# Minibinder mutants against a MerR family regulator from Ligilactobacillus

The site on this MerR family transcriptional regulator from Ligilactobacillus posed a problem of mixed chemistry. Its largely helical surface set methionines and aromatic rings among histidines and charged groups, so a binder had to cover nonpolar side chains while accommodating their polar neighbors.

Target sequence: MDKLKMGDNLRIGIGDMSKMTGVSSRQLRYWEQKGYIKAMNEEEGGARKYGLGSMYKIFAIKHFLDEGYTLAKAVEKAELHRKEGILLHRVFRTLIKGIELTDETEIKGRVDLGTADSYHVYGVVDEKGTRIELEKE

Starting binder: SNKLSLYEFDTAFGAIVALLIAVQELNGDDEESKRLKEKAIQAAHKIMQAMSKPNPLERVKKILRKYIKEFREDGLEELAEKLEKKLEMLN

Predicted starting complex, target first:
């Protein structure tokens, strides 16, 4: 039985990373030198490889550079974006109390977001879109 | 005017990760494996470029629909399913 190690085994070489992102290999090495990104700890003396976390950071830095920020500012924004993602995941993991599918084919239903001020709070997805609904306790 | 939300950004990144996992799994030296690897890298690059263009959500969705179809035609059904899941998460 094969069991893939998700994420832990992803290693993308600097050449493929450069092709994918449009960031030259020289720039990627410079970002590494500055401590903005981190290559995998390779002991063989082979080409640099990047894991998932470094990929995200390279991707986010390039995205903000394309929006017109300086490198230093793009790095700052990429780190903030990463932290905002952690916060969002934390909210979903802890706040959501339940999920009720009312239509499995169209993927509609409601998400129980807990209580606030004597109201049960729901996120609802139906034919009218996504909205908040309150139900008195 | 149009920026991806954090969720949309991370979902699009997830599609790129799926493509790169496929690139890593395509480790043969035959011409077909090289062609498929190059196509997956091209798809990842196009998604990344689209994310910084105007109307990025619609551009990313269009790219995903195109490559899902192409990868199915190439016989890469598992990759196409992973990408389709990401597309559905963007709707």
């Amino acid at each position: 039985m094969d069991k893939l190690k998700m994420g832990d085994n992803l290693r993308i070489g600097i050449g493929d990373m450069s092709k994918m992102t449009g960031v030259s290999s020289r720039q990627l090495r410079y970002w590494e030198q500055k401590g903005y990104i981190k290559a995998m700890n390779e002991e063989e003396g082979g080409a640099r490889k990047y894991g998932l976390g470094s990929m995200y950071k390279i991707f986010a830095i390039k995205h903000f550079l394309d929006e017109g920020y300086t490198l230093a500012k793009a790095v700052e924004k990429a780190e903030l974006h990463r932290k905002e993602g952690i916060l969002l995941h934390r909210v979903f993991r802890t706040l959501i109390k339940g999920i009720e599918l009312t239509d499995e084919t169209e993927i509609k239903g409601r998400v129980d977001l807990g209580t606030a001020d004597s109201y049960h709070v729901y996120g609802v997805v139906d034919e009218k879109g996504t909205r908040i609904e309150l139900e008195k306790e | 005017s149009n920026k991806l939300s954090l969720y949309e950004f991370d979902t699009a990144f997830g599609a790129i990760v799926a493509l790169l996992i496929a690139v890593q799994e395509l480790n043969g030296d035959d011409e077909e494996s090289k062609r498929l690897k190059e196509k997956a890298i091209q798809a990842a690059h196009k998604i990344m470029q689209a994310m910084s263009k105007p109307n990025p959500l619609e551009r990313v969705k269009k790219i995903l629909r195109k490559y899902i179809k192409e990868f199915r035609e190439d016989g890469l059904e598992e990759l196409a399913e992973k990408l389709e899941k990401k597309l559905e998460m963007l709707n």

All structures and effects described here were computed predictions, and none was measured. The 91-residue binder met the target mainly through helices 1 and 2. Each mutant was made from and compared with the reference, the best design up to that point.

## 1. F9L

Once F9L was made, the predicted interaction was severely undermined. Phe9, in binder helix 1, had lain against target Tyr56, Phe59, Ala60, His63 and His81. Leucine held none of them steadily, the binder shifted, and its Leu6 lost most of its contacts. The smaller side chain probably could not span this ring-lined pocket.

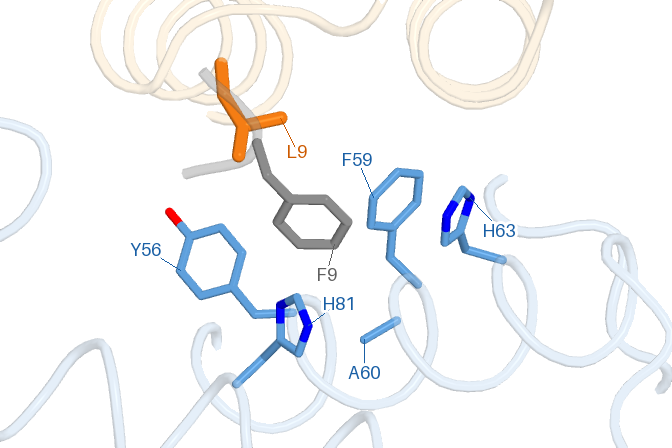
F9L beside target Tyr56, Phe59, His63 and His81, with the old side chain gray, the new one orange and target residues blue. In every panel, a dashed line is a polar contact in that particular model; the text follows the consensus of the predictions, so the two can differ.

## 2. M48Y

The modeled complex suggested that M48Y greatly loosened binding. Met48, in binder helix 2, had rested on target Thr21, Phe59 and Lys62, whereas the mutant could not be placed reliably. A rigid phenol may have been too bulky for a space that suited flexible methionine.

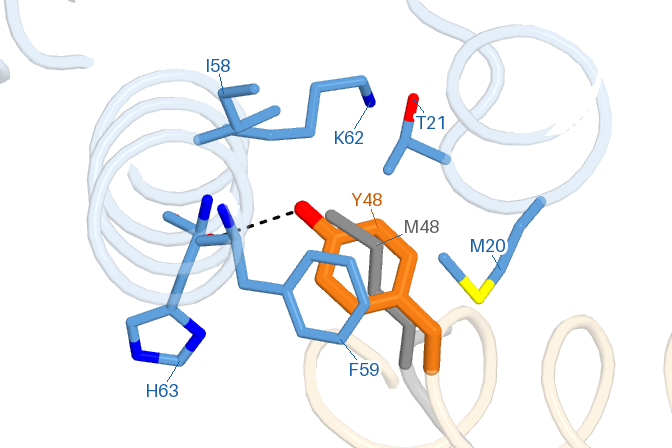
M48Y with target Thr21, Phe59, Lys62 and His63.

## 3. I41P

I41P likely disfavored complex formation. Binder Ile41 had touched target Asp16, but proline found no lasting partner, and binder Ala44 lost target Met20. Proline lacks a backbone amide hydrogen and may have distorted helix 2.

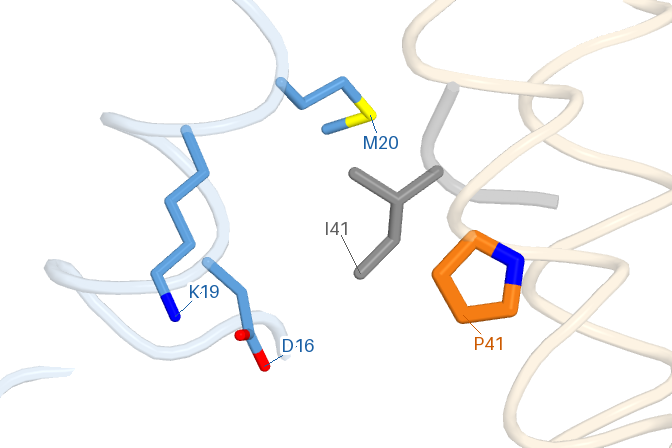
I41P near target Asp16, Lys19 and Met20.

## 4. Q24W

With Q24W in the binder, predicted binding went down. Gln24, in helix 1, had hydrogen-bonded to the target backbone at Asn9 and Arg11 while touching Leu10. Tryptophan kept the Arg11 bond and the Leu10 contact but gave up Asn9, and binder Asp10, Phe9 and Phe13 each lost a contact. The slim amide, both donor and acceptor, seemed better matched to this target loop.

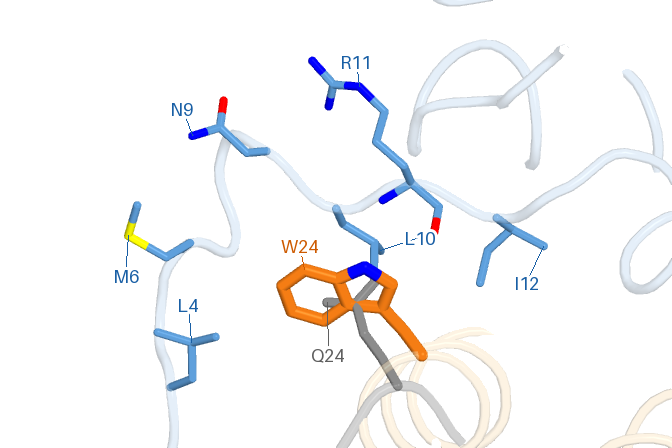
Q24W with target Asn9, Leu10 and Arg11.

## 5. F9R

For F9R, predicted affinity was sharply lowered relative to the reference. Arginine only grazed target His81, leaving the rest of the phenylalanine's packing unreplaced, and binder Asp10 lost its hydrogen bond to target Tyr56. The cost of burying a charge probably added to the loss of the ring.

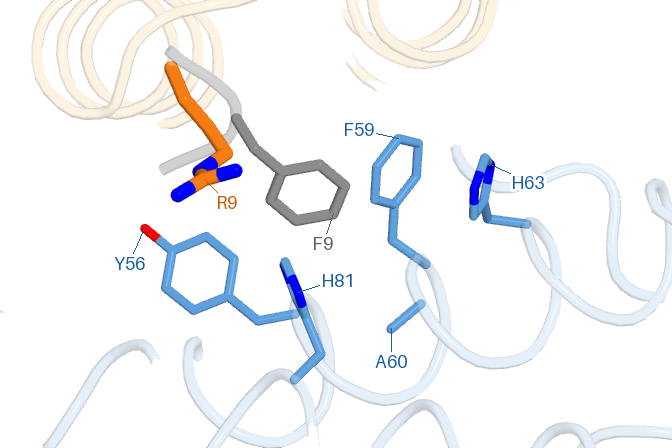
F9R among target Tyr56, Phe59, His63 and His81.

## 6. I16F

The computed effect of I16F on binding was favorable. Ile16, in binder helix 1, had reached only target Phe59, while phenylalanine also reached Met20 and Thr21. Binder Val23 and Ile41 gained contacts with target Met20 too, although binder His45 lost a hydrogen bond to it. The larger ring apparently covered nonpolar surface that isoleucine had left open. This mutant became the reference.

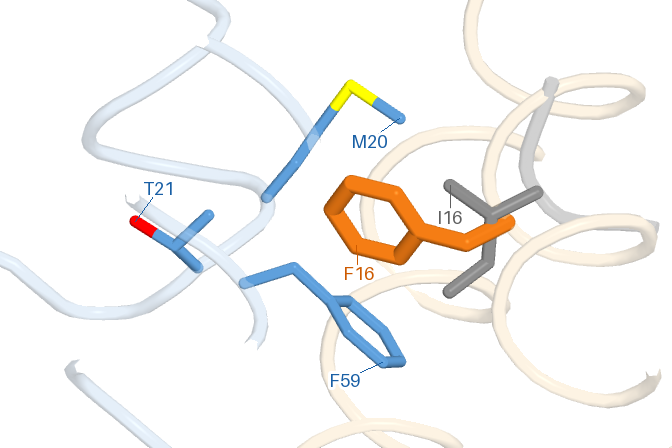
I16F with target Met20, Thr21 and Phe59.

## 7. M48F

Once M48F was introduced, the modeled interaction was weakened. Phenylalanine touched the same target residues as methionine had in the reference: Thr21, Phe59, Lys62 and His63. Nearby, however, binder His45 lost its backbone hydrogen bond with target Met20, and binder Ser52 left target Asp66. As with tyrosine, a stiff ring may have kept helix 2 from settling.

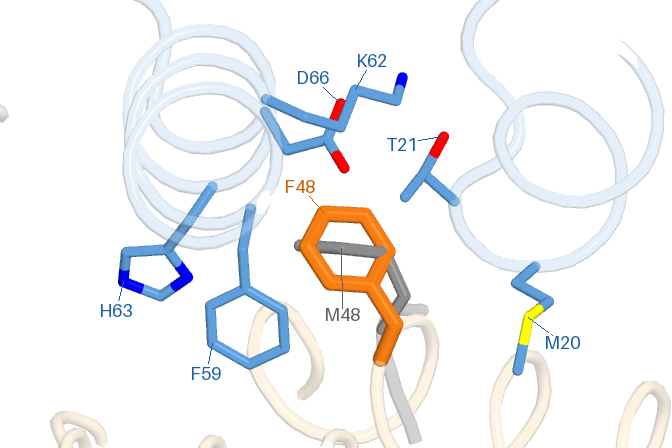
M48F with target Met20, Thr21, Phe59, Lys62, His63 and Asp66.

## 8. F16R

Modeling suggested that F16R loosened binding drastically. The binder's ring had covered target Met20, Thr21 and Phe59, and with arginine no dependable arrangement of the complex emerged. This largely nonpolar patch presumably offered a charged group little in exchange for its water.

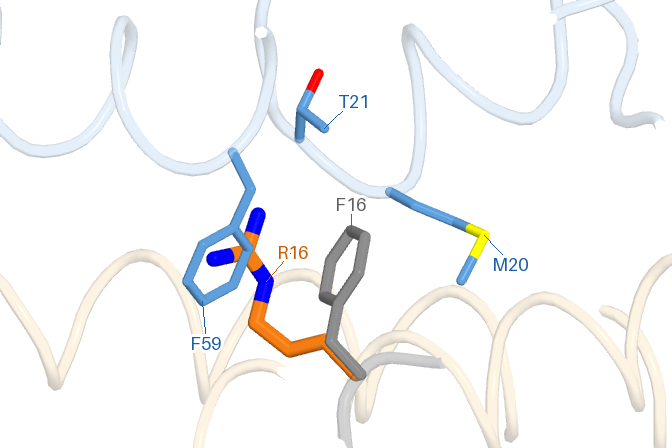
F16R overlaid on the reference pose, with target Met20, Thr21 and Phe59.

## 9. F9D

F9D likely disfavored complex formation by a wide margin. The mutant's position was too uncertain for contacts to be assigned. Short, charged aspartate, like leucine and arginine, lacked the broad aromatic face that seemed to suit the pocket around target Tyr56 and Phe59.

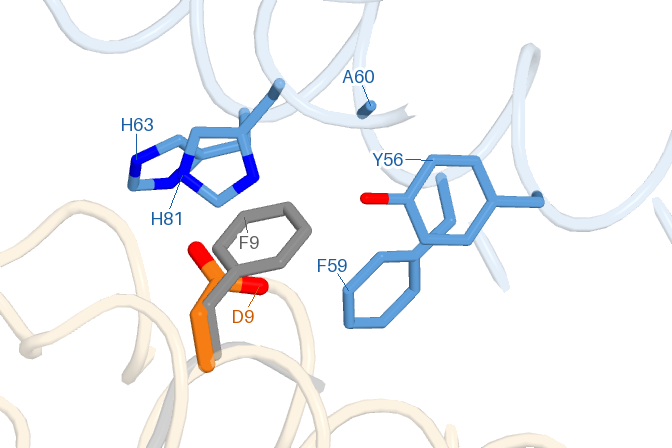
F9D overlaid on the reference pose, with target Tyr56, Phe59, His63 and His81.

## 10. I41F

When I41F was made, predicted binding went down steeply. In the reference, binder Ile41 lay against target Lys19 and Met20, but the mutant had no well-defined binding mode. There may have been too little room for a ring between helix 2 and the target.

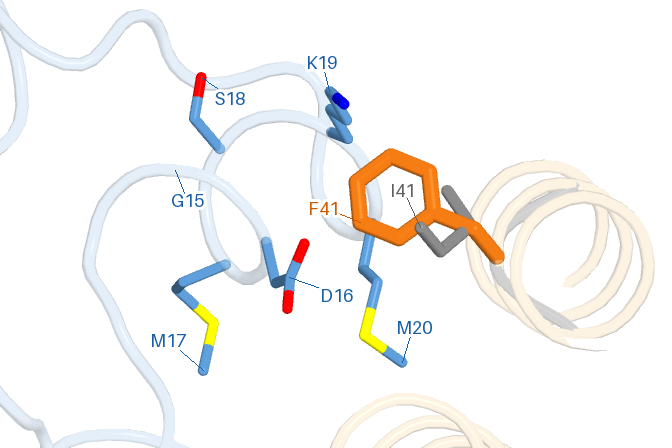
I41F overlaid on the reference pose, near target Asp16, Lys19 and Met20.

## 11. L20A

In the case of L20A, predicted affinity was raised. Alanine in binder helix 1 retained leucine's contacts with target Ile12, Met20 and Met55. Binder Phe16 gained target Met55 and binder Ala22 gained target Met6, while binder Ile21 traded target Leu10 for Gly7. The smaller side chain perhaps let the helix sit closer, outweighing a lost hydrogen bond from binder Ser52 to target His63. L20A joined I16F in the reference.

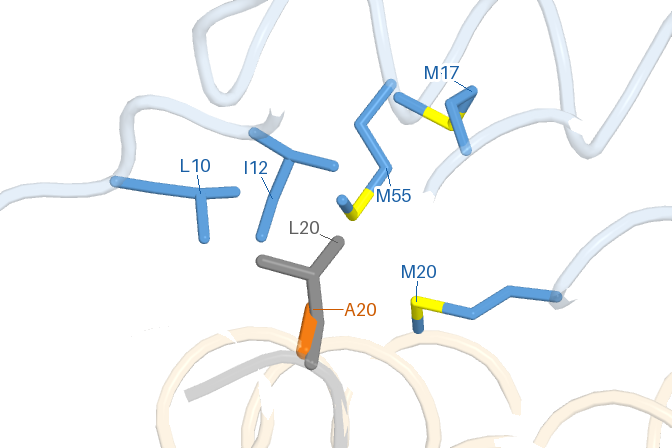
L20A with target Ile12, Met20 and Met55.

## 12. K85D

The predicted effect of K85D on binding was favorable. Neither lysine nor aspartate at this position in binder helix 4 touched the target consistently, so contacts did not explain the gain. The charge reversal may have acted at longer range. The mutation was carried forward into the reference.

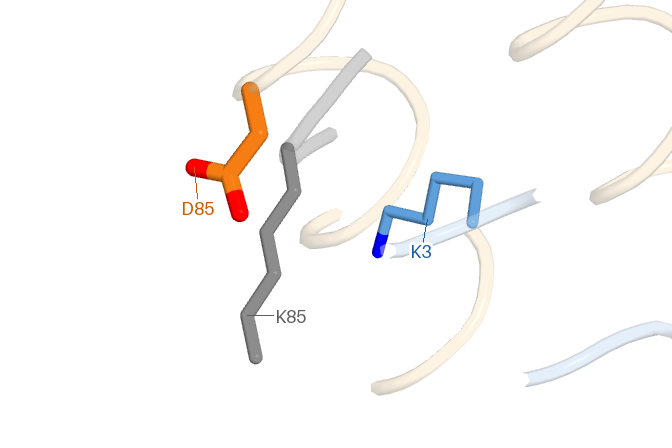
K85D with target Lys3.

## 13. F13Y

Once F13Y was made, the predicted interaction was roughly preserved. Phe13, in binder helix 1, had nestled against target Leu52, Met55, Tyr56 and Phe59. Tyrosine packed against the last three and hydrogen-bonded to the target backbone at Leu52 and Tyr56. Those bonds may only have repaid the cost of burying a hydroxyl, and the reference kept phenylalanine.

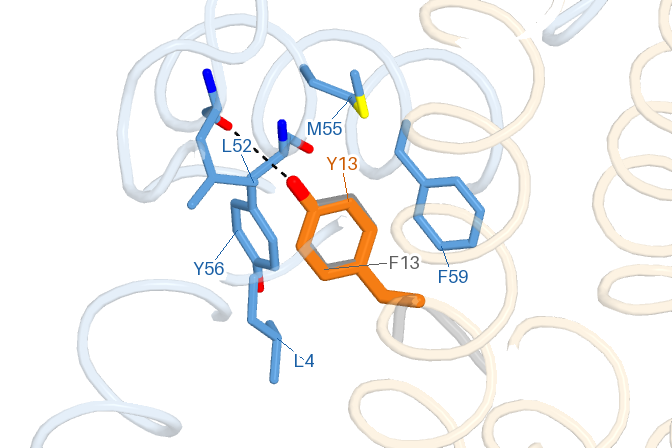
F13Y among target Leu52, Met55, Tyr56 and Phe59.

## 14. K86Y

The modeled complex suggested that K86Y did not appreciably change binding. Lys86, in binder helix 4, had no stable partner on the target, whereas tyrosine leaned on target Lys3. This peripheral contact seemed to add little, and the mutation was not kept.

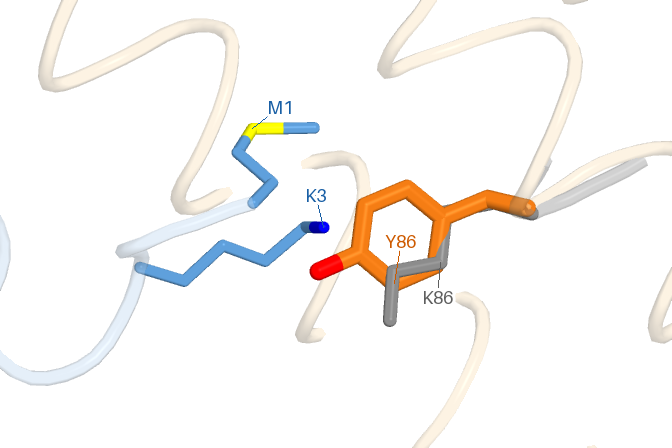
K86Y near target Met1 and Lys3.

## 15. L6F

L6F likely left complex formation about as it was. In binder helix 1, both side chains met target His81, Glu84, Gly85 and Leu88. Leucine apparently covered this patch adequately, and it stayed in the reference.

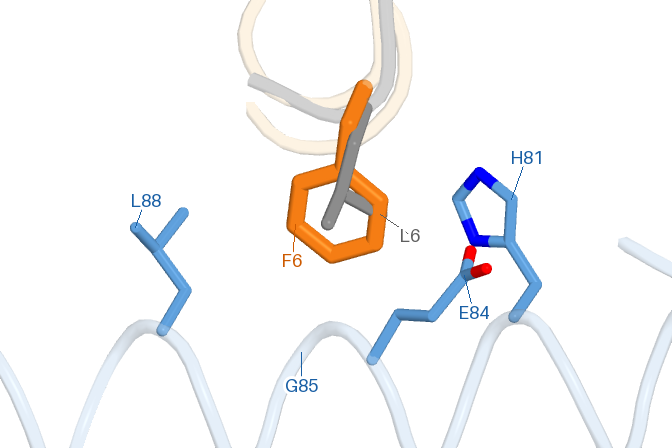
L6F with target His81, Glu84, Gly85 and Leu88.

## 16. I41E

With I41E in place, predicted binding essentially stayed put. Glutamate kept isoleucine's contacts with target Lys19 and Met20, despite bringing its negative charge close to target Asp16. Together with the proline and phenylalanine mutants, this suggested that size and helix geometry mattered more here than polarity. Isoleucine was retained.

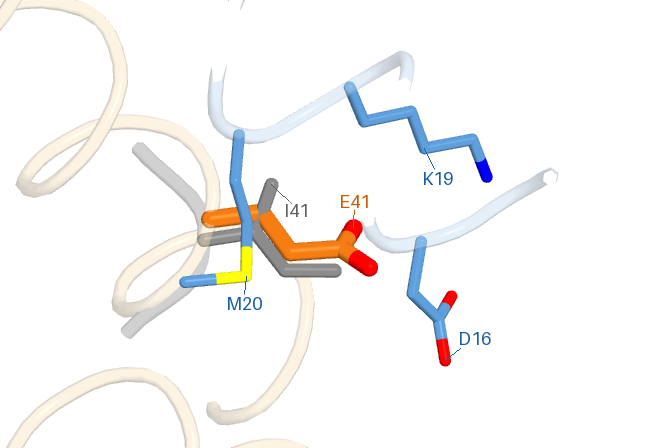
I41E near target Asp16, Lys19 and Met20.

## 17. K82Q

For K82Q, predicted affinity was neither clearly raised nor lowered. Lys82, in binder helix 4, had only brushed target Met6. Glutamine lost that touch, while binder Ala20 picked up target Leu10. Both changes appeared minor, and the reference stood.

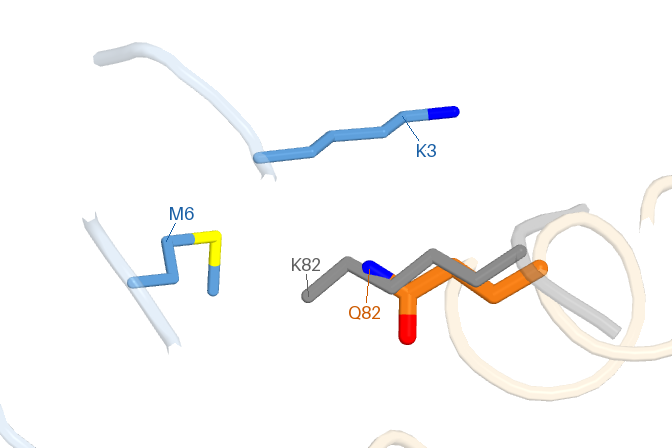
K82Q with target Lys3 and Met6.

## 18. E25A

The computed effect of E25A on binding was essentially null. Although position 25 lay in binder helix 1, neither glutamate nor alanine engaged the target steadily, which probably accounted for the indifference. The mutation was not kept.

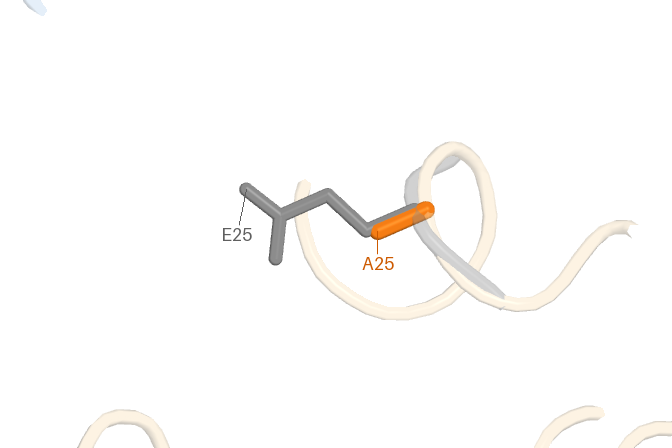
E25A, with no target residue near enough to be drawn.

## What the predictions favored

The best design overall was I16F+L20A+K85D, which had a confidently modeled interface and far better predicted binding than the starting binder.

Final binder: SNKLSLYEFDTAFGAFVALAIAVQELNGDDEESKRLKEKAIQAAHKIMQAMSKPNPLERVKKILRKYIKEFREDGLEELAEKLEDKLEMLN

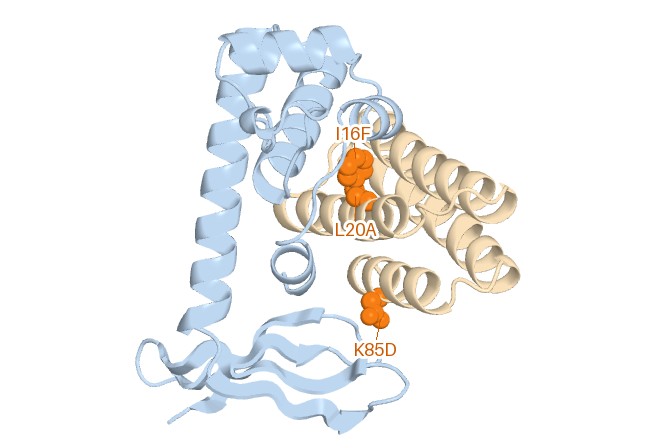
The whole final complex, with the target pale blue, the binder pale orange and side chains that differ from the start as orange spheres.

The predictions favored a nonpolar face built around target Phe59, which binder Phe9, Phe13, Phe16, Met48 and Met51 all touched. Phenylalanine was preferred at binder positions 9 and 16, while position 13 accepted phenylalanine or tyrosine and position 6 leucine or phenylalanine. Elsewhere less bulk was favored, with alanine at position 20, flexible methionine at 48, and isoleucine or glutamate at 41. At the polar edge, binder Gln24 bonded to the backbone of target Arg11, and binder Lys37, never varied, formed a salt bridge with target Asp16. Aspartate was preferred to lysine at binder position 85 without a steady contact.

The predictions argued against leucine at binder position 9, charges at 9 or 16, aromatic rings at 24, 41 or 48, and proline at 41.